Engineer: The target is TfoX N-terminal domain-containing protein, with this sequence: MAEGFNQAFADVAFALQSDPDDDVTLDGDRLLVKGRLFAYLDGSALVVDLPAPRSADLIERGVAQPATGSTAATGAWTAITAEDDWPELASEAHQFVGEPAVGRDS

The starting minibinder is: SAAKRVAALGRLTRQMIAFAREEAAKLRSPEDLKALAEFLKRLIAEQSARLERHKRRGEISPERYEEIANLLRELAAQVEKLEERIARMEQ

The two are predicted to dock like this:
Amino acid sequence: MAEGFNQAFADVAFALQSDPDDDVTLDGDRLLVKGRLFAYLDGSALVVDLPAPRSADLIERGVAQPATGSTAATGAWTAITAEDDWPELASEAHQFVGEPAVGRDS
Amino acid sequence: SAAKRVAALGRLTRQMIAFAREEAAKLRSPEDLKALAEFLKRLIAEQSARLERHKRRGEISPERYEEIANLLRELAAQVEKLEERIARMEQ
Repeated sequence: MAEGFNQAFADVAFALQSDPDDDVTLDGDRLLVKGRLFAYLDGSALVVDLPAPRSADLIERGVAQPATGSTAATGAWTAITAEDDWPELASEAHQFVGEPAVGRDS
Repeated sequence: SAAKRVAALGRLTRQMIAFAREEAAKLRSPEDLKALAEFLKRLIAEQSARLERHKRRGEISPERYEEIANLLRELAAQVEKLEERIARMEQ
């Protein structure tokens, strides 16, 4: 099965890597912050790791679906199919997963 | 710092070259290859503008400037090869 070029994902990936202080790397279809997976491309959907209340709100609004990942999410894996939403939501996931661990034990 | 941003520009440009090679090897349709070529042209324009800004601000040595400029020319050469490949596919 041949994969097509996903320009929307590539745009997000290279935009997030442009600031060296953001500690973002691209590994295939996976985006990592400080080695932690926060987003990946799954077919035509971008799957992002968001705070659970944010994920639930997006799902309730009908703009996202629940998802699973190969690793445990910090919050909740959330699938987004509307490409217009990818830059903002990938940035939110980047901030969420890359945030220092203060309070995460709670 | 300006030095950290210049180093990141070089690293990012090398990553774009690797990305372009990987995608060009995987993609099979002229439509996908055209999309890749247009994407890379936009990236080249953006990175070139960043490089020139560093030069105007005196934030980059002539040696480092030429290093990154050569990387951008290498990426541009890959775009030219893509366009030639697309043209042959559409004959």

All structures and binding outcomes here are predictions, with no measured affinities behind them.

The first variant swaps K to R at position 26, in the binder's first helix. How does it fare?

Analyst: It gives a predicted gain and becomes the best design so far. Lysine has no steady contact with the target, whereas arginine hydrogen-bonds to the backbone of target E3 and G4. Its broad guanidinium group probably suits the exposed backbone of this loop.

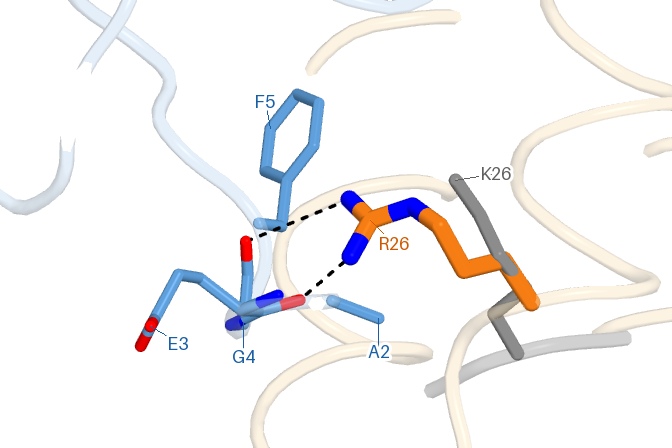
K to R at position 26, with the old side chain gray, the new one orange, and target A2, E3, G4 and F5 blue. These views use one predicted model apiece and draw its polar contacts as dashes; only those that persist from model to model count as bonds in the text.

Engineer: Keeping R26, what about Q to H at position 15 in the first helix, with D to A at position 32 in the second?

Analyst: The prediction is essentially unchanged, so neither swap is kept. Histidine rests against target Q17, which glutamine only grazes. Alanine still meets target G4 but loses aspartate's hydrogen bond to the F5 backbone, and binder R26 loses its bond to target E3. The swaps could be harmless or could offset each other.

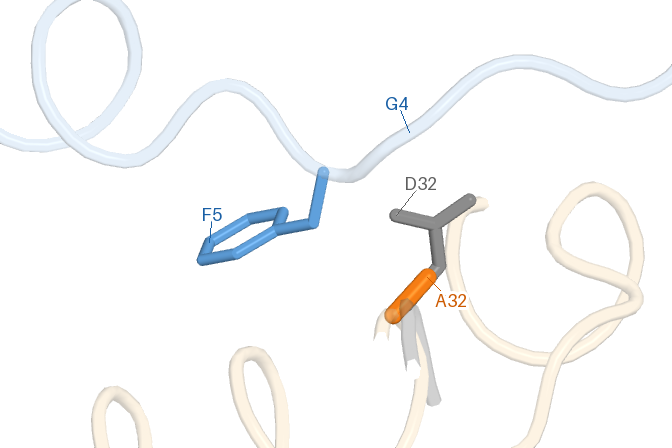
D to A at position 32, beside target G4 and F5.

Engineer: And F to H at position 39, in the second helix?

Analyst: The calculation strongly disfavors it. Phenylalanine spans target F5, Q7, A10, D11 and F14, while histidine reaches only F5 and A10. A smaller, more polar ring seems a poor cover for this largely hydrophobic patch.

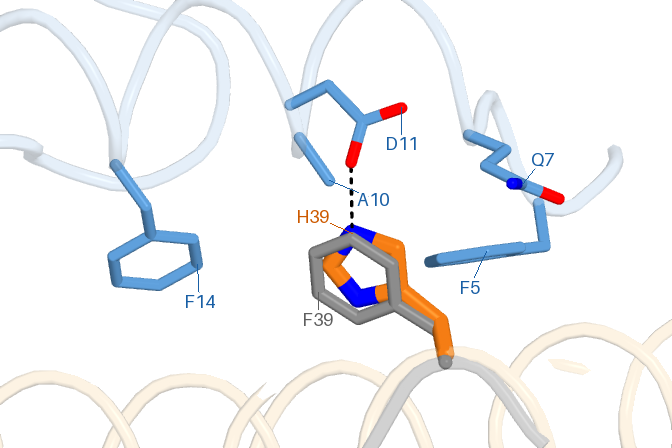
F to H at position 39, with target F5, Q7, A10, D11 and F14.

Engineer: What if D to A at position 32 comes with F to Q at position 39?

Analyst: That is a large predicted loss. The variant has no reliable modelled placement, so its contacts are unknown. Removing the ring that lies against target F5 and F14 is a plausible cause, given the histidine result, but this pair does not isolate it.

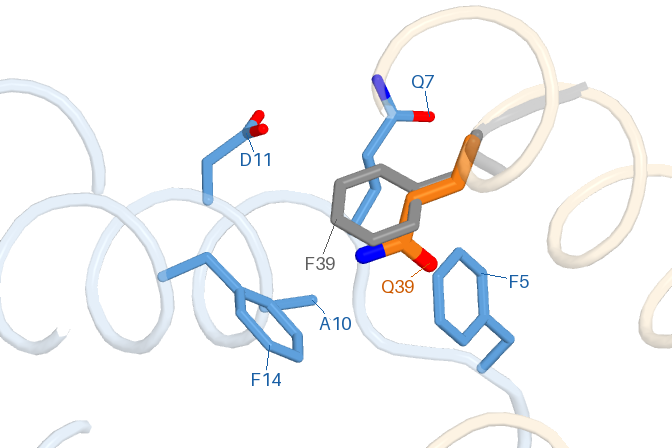
F to Q at position 39, overlaid on the earlier design's pose, with target F5, Q7, A10, D11 and F14.

Engineer: How does D to H at position 32 do alone?

Analyst: It is heavily disfavored by the calculation. Histidine stays against target G4 but gives up the hydrogen bond to the F5 backbone. The earlier alanine variant with H15 loses that bond at no net cost, so the ring's bulk may matter too.

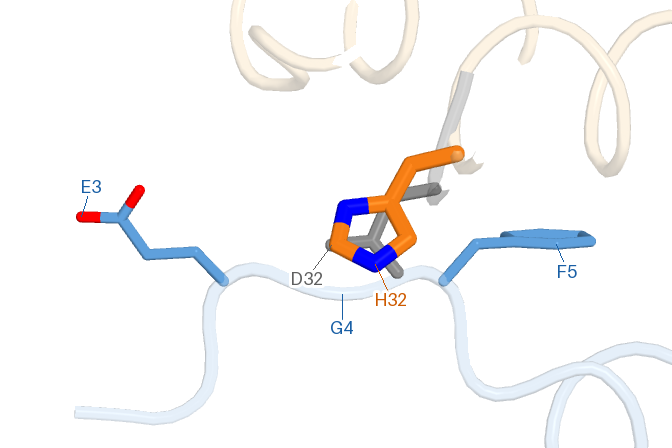
D to H at position 32, near target E3, G4 and F5.

Engineer: Back in the first helix, what does F to Y at position 19 do?

Analyst: It leaves the prediction about level, and phenylalanine stays. Tyrosine keeps the contacts with target F5, F14 and L26 but not A10, while binder F39 loses target Q7. The shared aromatic ring appears to do the work, with no evident benefit from the hydroxyl.

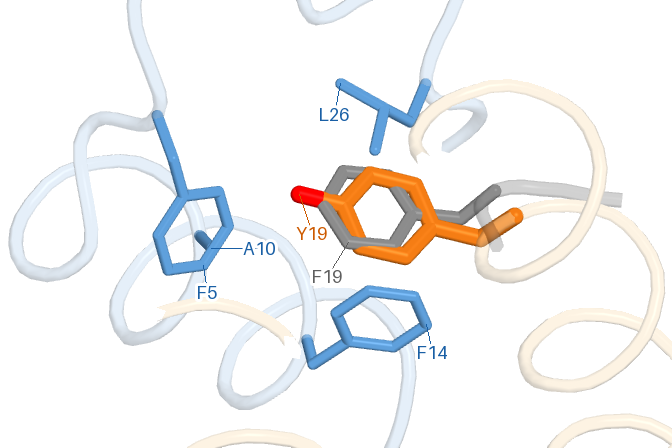
F to Y at position 19, among target F5, A10, F14 and L26.

Engineer: Next is E to M at position 23 in the first helix, with L to R at position 27 in the following loop.

Analyst: Together they bring a large predicted loss. Either residue at position 23 only brushes target F5. Leucine 27 sits against target G4 and F5, whereas arginine merely skims A2 and E3. Binder R28 picks up target E3 and F5, but binder R26 and D32 lose their bonds to the target backbone, suggesting a disturbed fit around that loop.

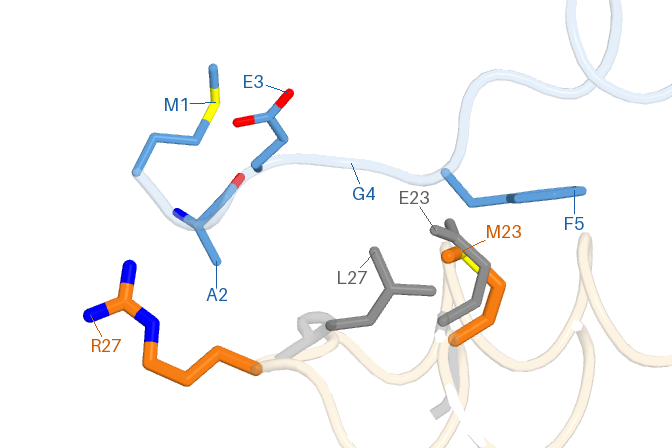
L to R at position 27 and E to M at position 23, with target M1 through F5.

Engineer: What about M to E at position 16 and L to F at position 43, one in each helix?

Analyst: The calculation disfavors them sharply and finds no dependable binding arrangement. Beforehand, methionine lies against target F14 and leucine lightly touches it. A charge beside that ring could be costly, as could crowding from the added phenylalanine, but the effects cannot be separated.

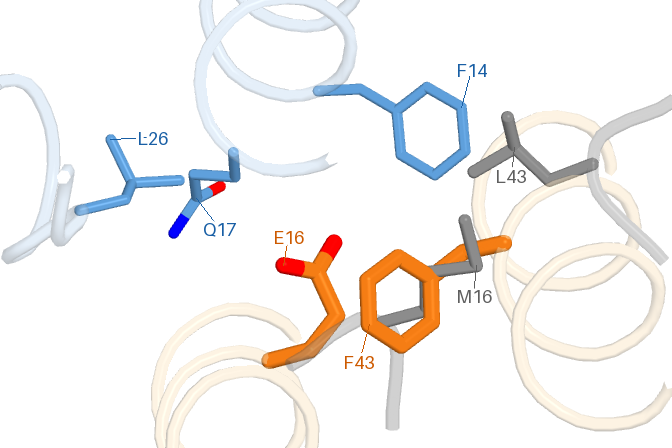
M to E at position 16 and L to F at position 43, with target F14, Q17 and L26.

Engineer: And F to A at position 19, with R to E at position 42 in the second helix?

Analyst: The predicted loss is large. Alanine gives up the ring's packing against target F5, A10, F14 and L26. Glutamate loses arginine's salt bridge to target D11 and may repel it. Binder F39 also loses target Q7 and F14, although binder Q47 now meets F14. Either swap could account for much of the damage.

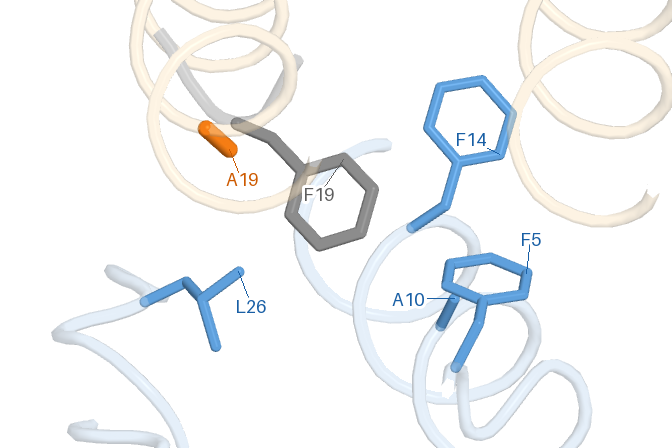
F to A at position 19, with target F5, A10, F14 and L26.

Engineer: How does M to V at position 16 compare with the best design so far?

Analyst: It comes out as a predicted loss. Both side chains contact target F14. Binder F39 loses target Q7, but that also happens harmlessly in the tyrosine variant, so the contacts explain little. Short, branched valine may fit F14 less closely or suit the helix less well.

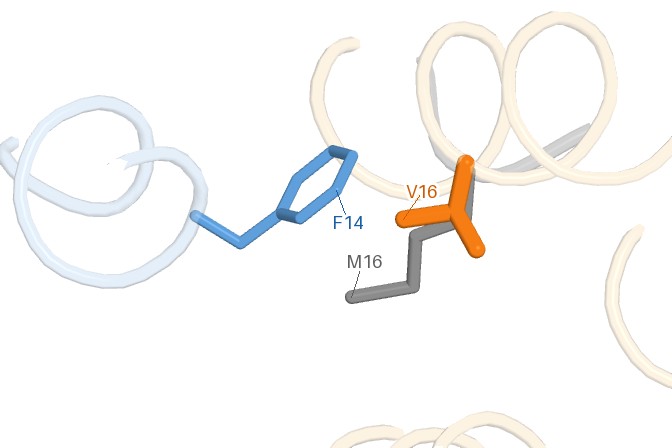
M to V at position 16, beside target F14.

Engineer: What happens with R to Y at position 26?

Analyst: The calculation disfavors it. Arginine's hydrogen bonds to the backbone of target E3 and G4 give way to a glancing contact with E3. This position seems to need well-placed hydrogen-bond donors more than size.

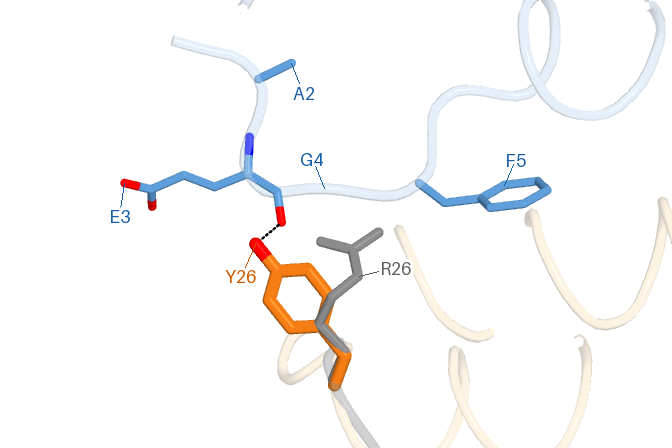
R to Y at position 26, with target A2, E3, G4 and F5.

Engineer: And D to T at position 32?

Analyst: A large loss is predicted. Threonine only grazes target E3, G4 and F5, lacking aspartate's close contact with G4 and its bond to the F5 backbone. Taken with histidine and alanine, this suggests a tight site that accommodates rings and branching near the backbone poorly.

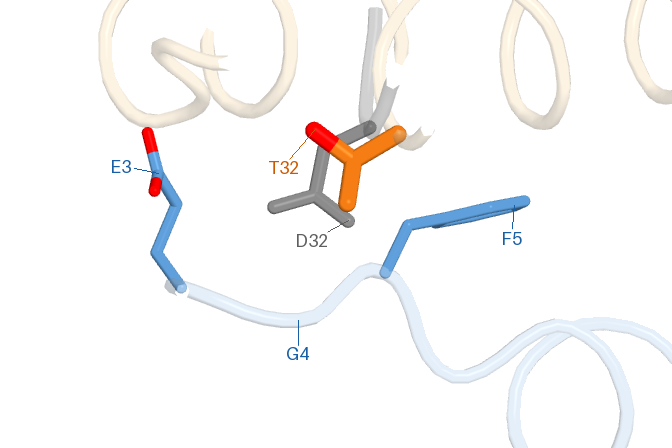
D to T at position 32, near target E3, G4 and F5.

Engineer: What does R to K at position 42 change?

Analyst: The prediction hardly moves, so arginine remains. Lysine forms the same salt bridge to target D11, suggesting that positive charge matters more here than the group carrying it.

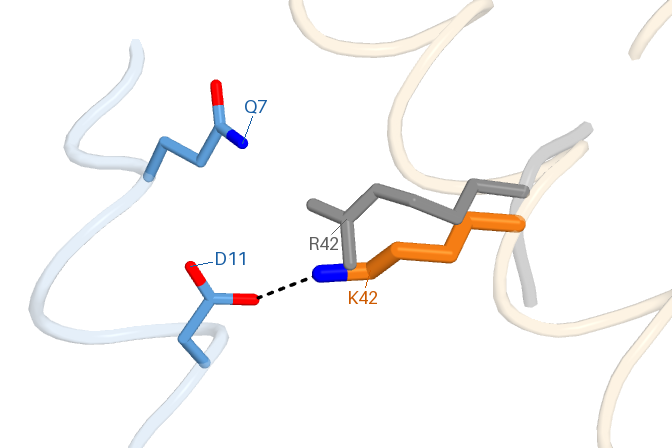
R to K at position 42, with target Q7 and D11.

Engineer: In the first helix, how about R to L at position 11 with L to F at position 12?

Analyst: The pair is disfavored by the calculation. Position 11 loses its light touch on target P20 and D22. Phenylalanine meets target F14, Q17 and S18, just as leucine does, and binder F39 loses target Q7. These small changes leave the cause unclear, though lost charge near target D22 or extra bulk could contribute.

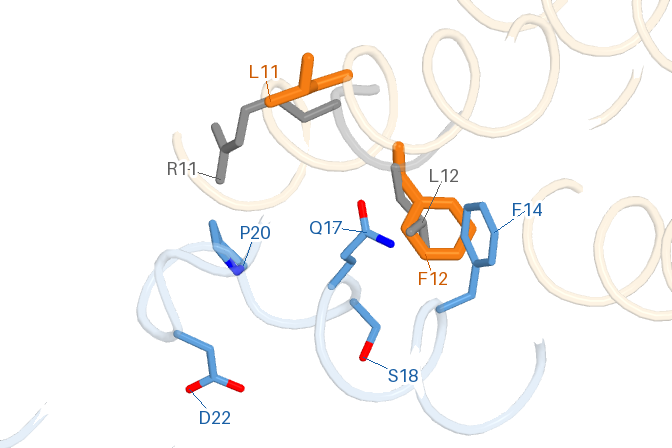
L to F at position 12 and R to L at position 11, with target F14, Q17, S18, P20 and D22.

Engineer: And L to M at position 12, with A to V at position 35 in the second helix?

Analyst: That gives a predicted loss. Methionine keeps target F14 and S18 but drops Q17. Valine adds target Q7 to alanine's contact with F5, while binder D32 loses its bond to the target F5 backbone. The larger residue at 35 may displace that loop, though neither swap is tested alone.

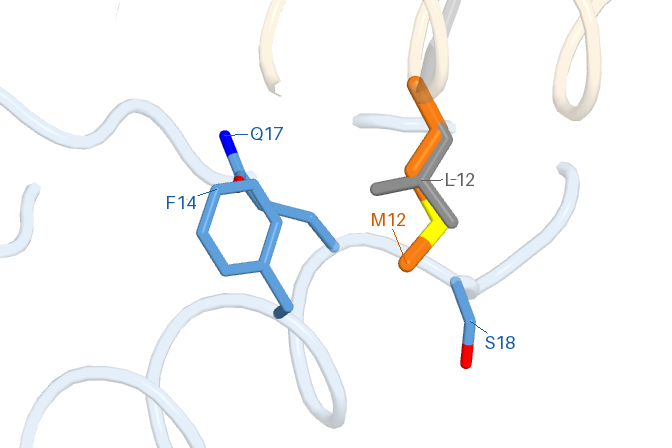
L to M at position 12, against target F14, Q17 and S18.

Engineer: What about L to N at position 12 with Q to K at position 15?

Analyst: The calculation favors this variant, making it the best design so far. Glutamine only brushes target F14 and Q17, but lysine forms a salt bridge with target D22 and a hydrogen bond to the V24 backbone. Asparagine trades leucine's packing for faint contact with target Q17 and S18, and binder F39 loses target Q7. The new polar contacts plausibly outweigh the lost packing, but the result belongs to the pair.

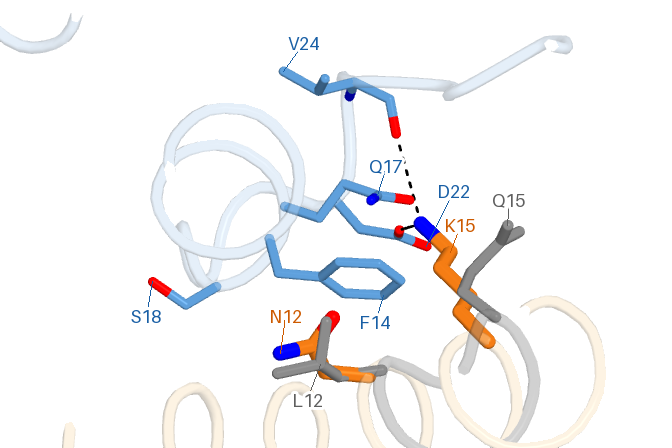
L to N at position 12 and Q to K at position 15, with target F14, Q17, S18, D22 and V24.

Engineer: From there, what follows from N to L at position 12, with R to E at position 53 in the second helix?

Analyst: A predicted gain, and both swaps carry forward. Leucine restores the packing against target F14, Q17 and S18 that asparagine largely lacks. Neither residue at 53 has a steady target contact. That makes the packing the likelier explanation, although an indirect effect of the charge reversal remains possible.

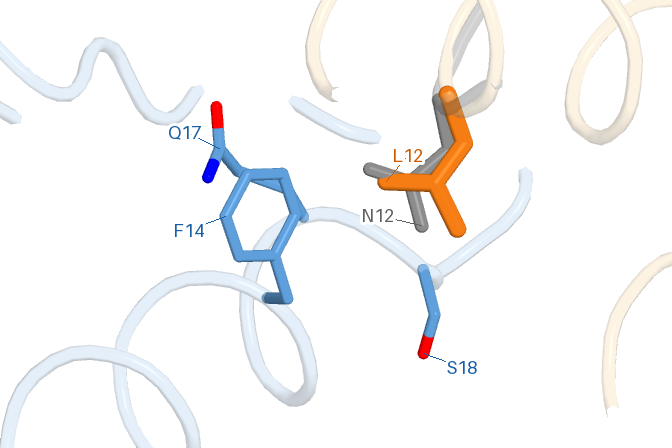
N to L at position 12, against target F14, Q17 and S18.

Engineer: How do F to I at position 19 and A to E at position 35 fare on that design?

Analyst: They are strongly disfavored by the calculation. Phenylalanine covers target F5, F14 and L26, while isoleucine scarcely reaches L26. Glutamate replaces alanine's snug contact with target F5 by a light touch on F5 and Q7. Elsewhere, binder K15 loses its bond to target V24, binder R26 loses target M1, and binder F39 loses target F14. Other contacts form with target Q7 and F14, apparently without compensating.

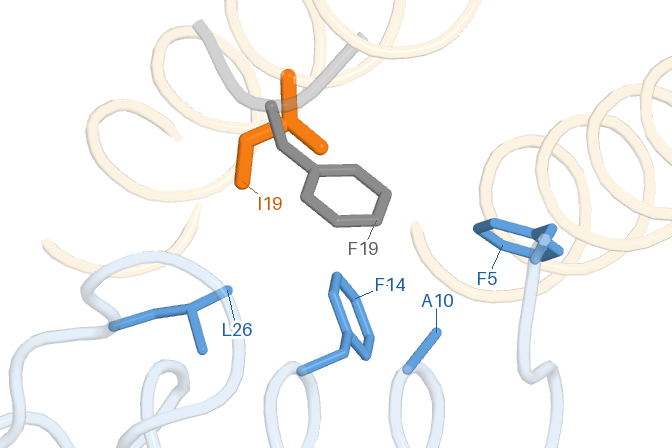
F to I at position 19, with target F5, A10, F14 and L26.

Engineer: And E to F at position 23 with A to M at position 35?

Analyst: The outcome is a predicted loss. Phenylalanine settles against target F5, which glutamate only skims, methionine keeps alanine's contact there, and binder F39 regains target Q7. However, binder K4 loses target P20 and its salt bridge to D21, and binder R26 loses its bond to the target A2 backbone. Extra bulk around target F5 may tilt the binder away from those partners.

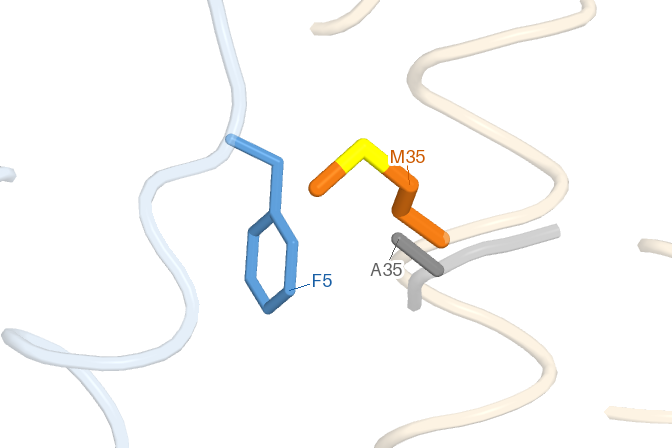
A to M at position 35, beside target F5.

Engineer: Which design ranks best overall?

Analyst: The one carrying Q to K at position 15, K to R at position 26 and R to E at position 53, with leucine back at 12. It shows a large predicted gain over the start and has a confidently modelled interface. Its sequence is: SAAKRVAALGRLTRKMIAFAREEAARLRSPEDLKALAEFLKRLIAEQSARLEEHKRRGEISPERYEEIANLLRELAAQVEKLEERIARMEQ

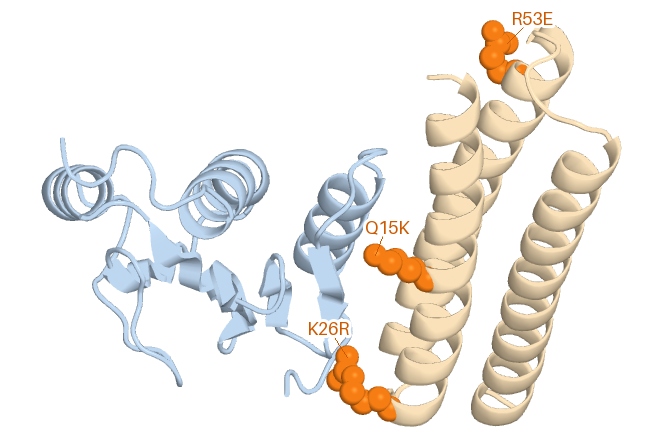
The final complex, with the target pale blue, the binder pale orange, and side chains that differ from the start as orange spheres.

Engineer: What does this target want from a binder?

Analyst: The predictions favor a hydrophobic center over target F5 and F14. On the binder, that means phenylalanine at 39, phenylalanine or tyrosine at 19, and methionine at 16, supported by L12, L27, L36 and a small A35.

Around that center, they favor specific polar partners. Binder R26 and D32 hydrogen-bond to the backbone of the target's N-terminal loop. Arginine or lysine at 42 pairs with target D11. Binder K15 reaches target D22 and the V24 backbone, while binder K4 and R11 pair with target D21 and D22, respectively.

They disfavor smaller polar residues at 39, histidine or threonine at 32, valine at 16 and tyrosine at 26. Paired swaps also suggest avoiding loss of the ring at 19, charges at 16, 27 or 35, an acid at 42, and added bulk around target F5, where a new contact can come at the expense of others across the interface.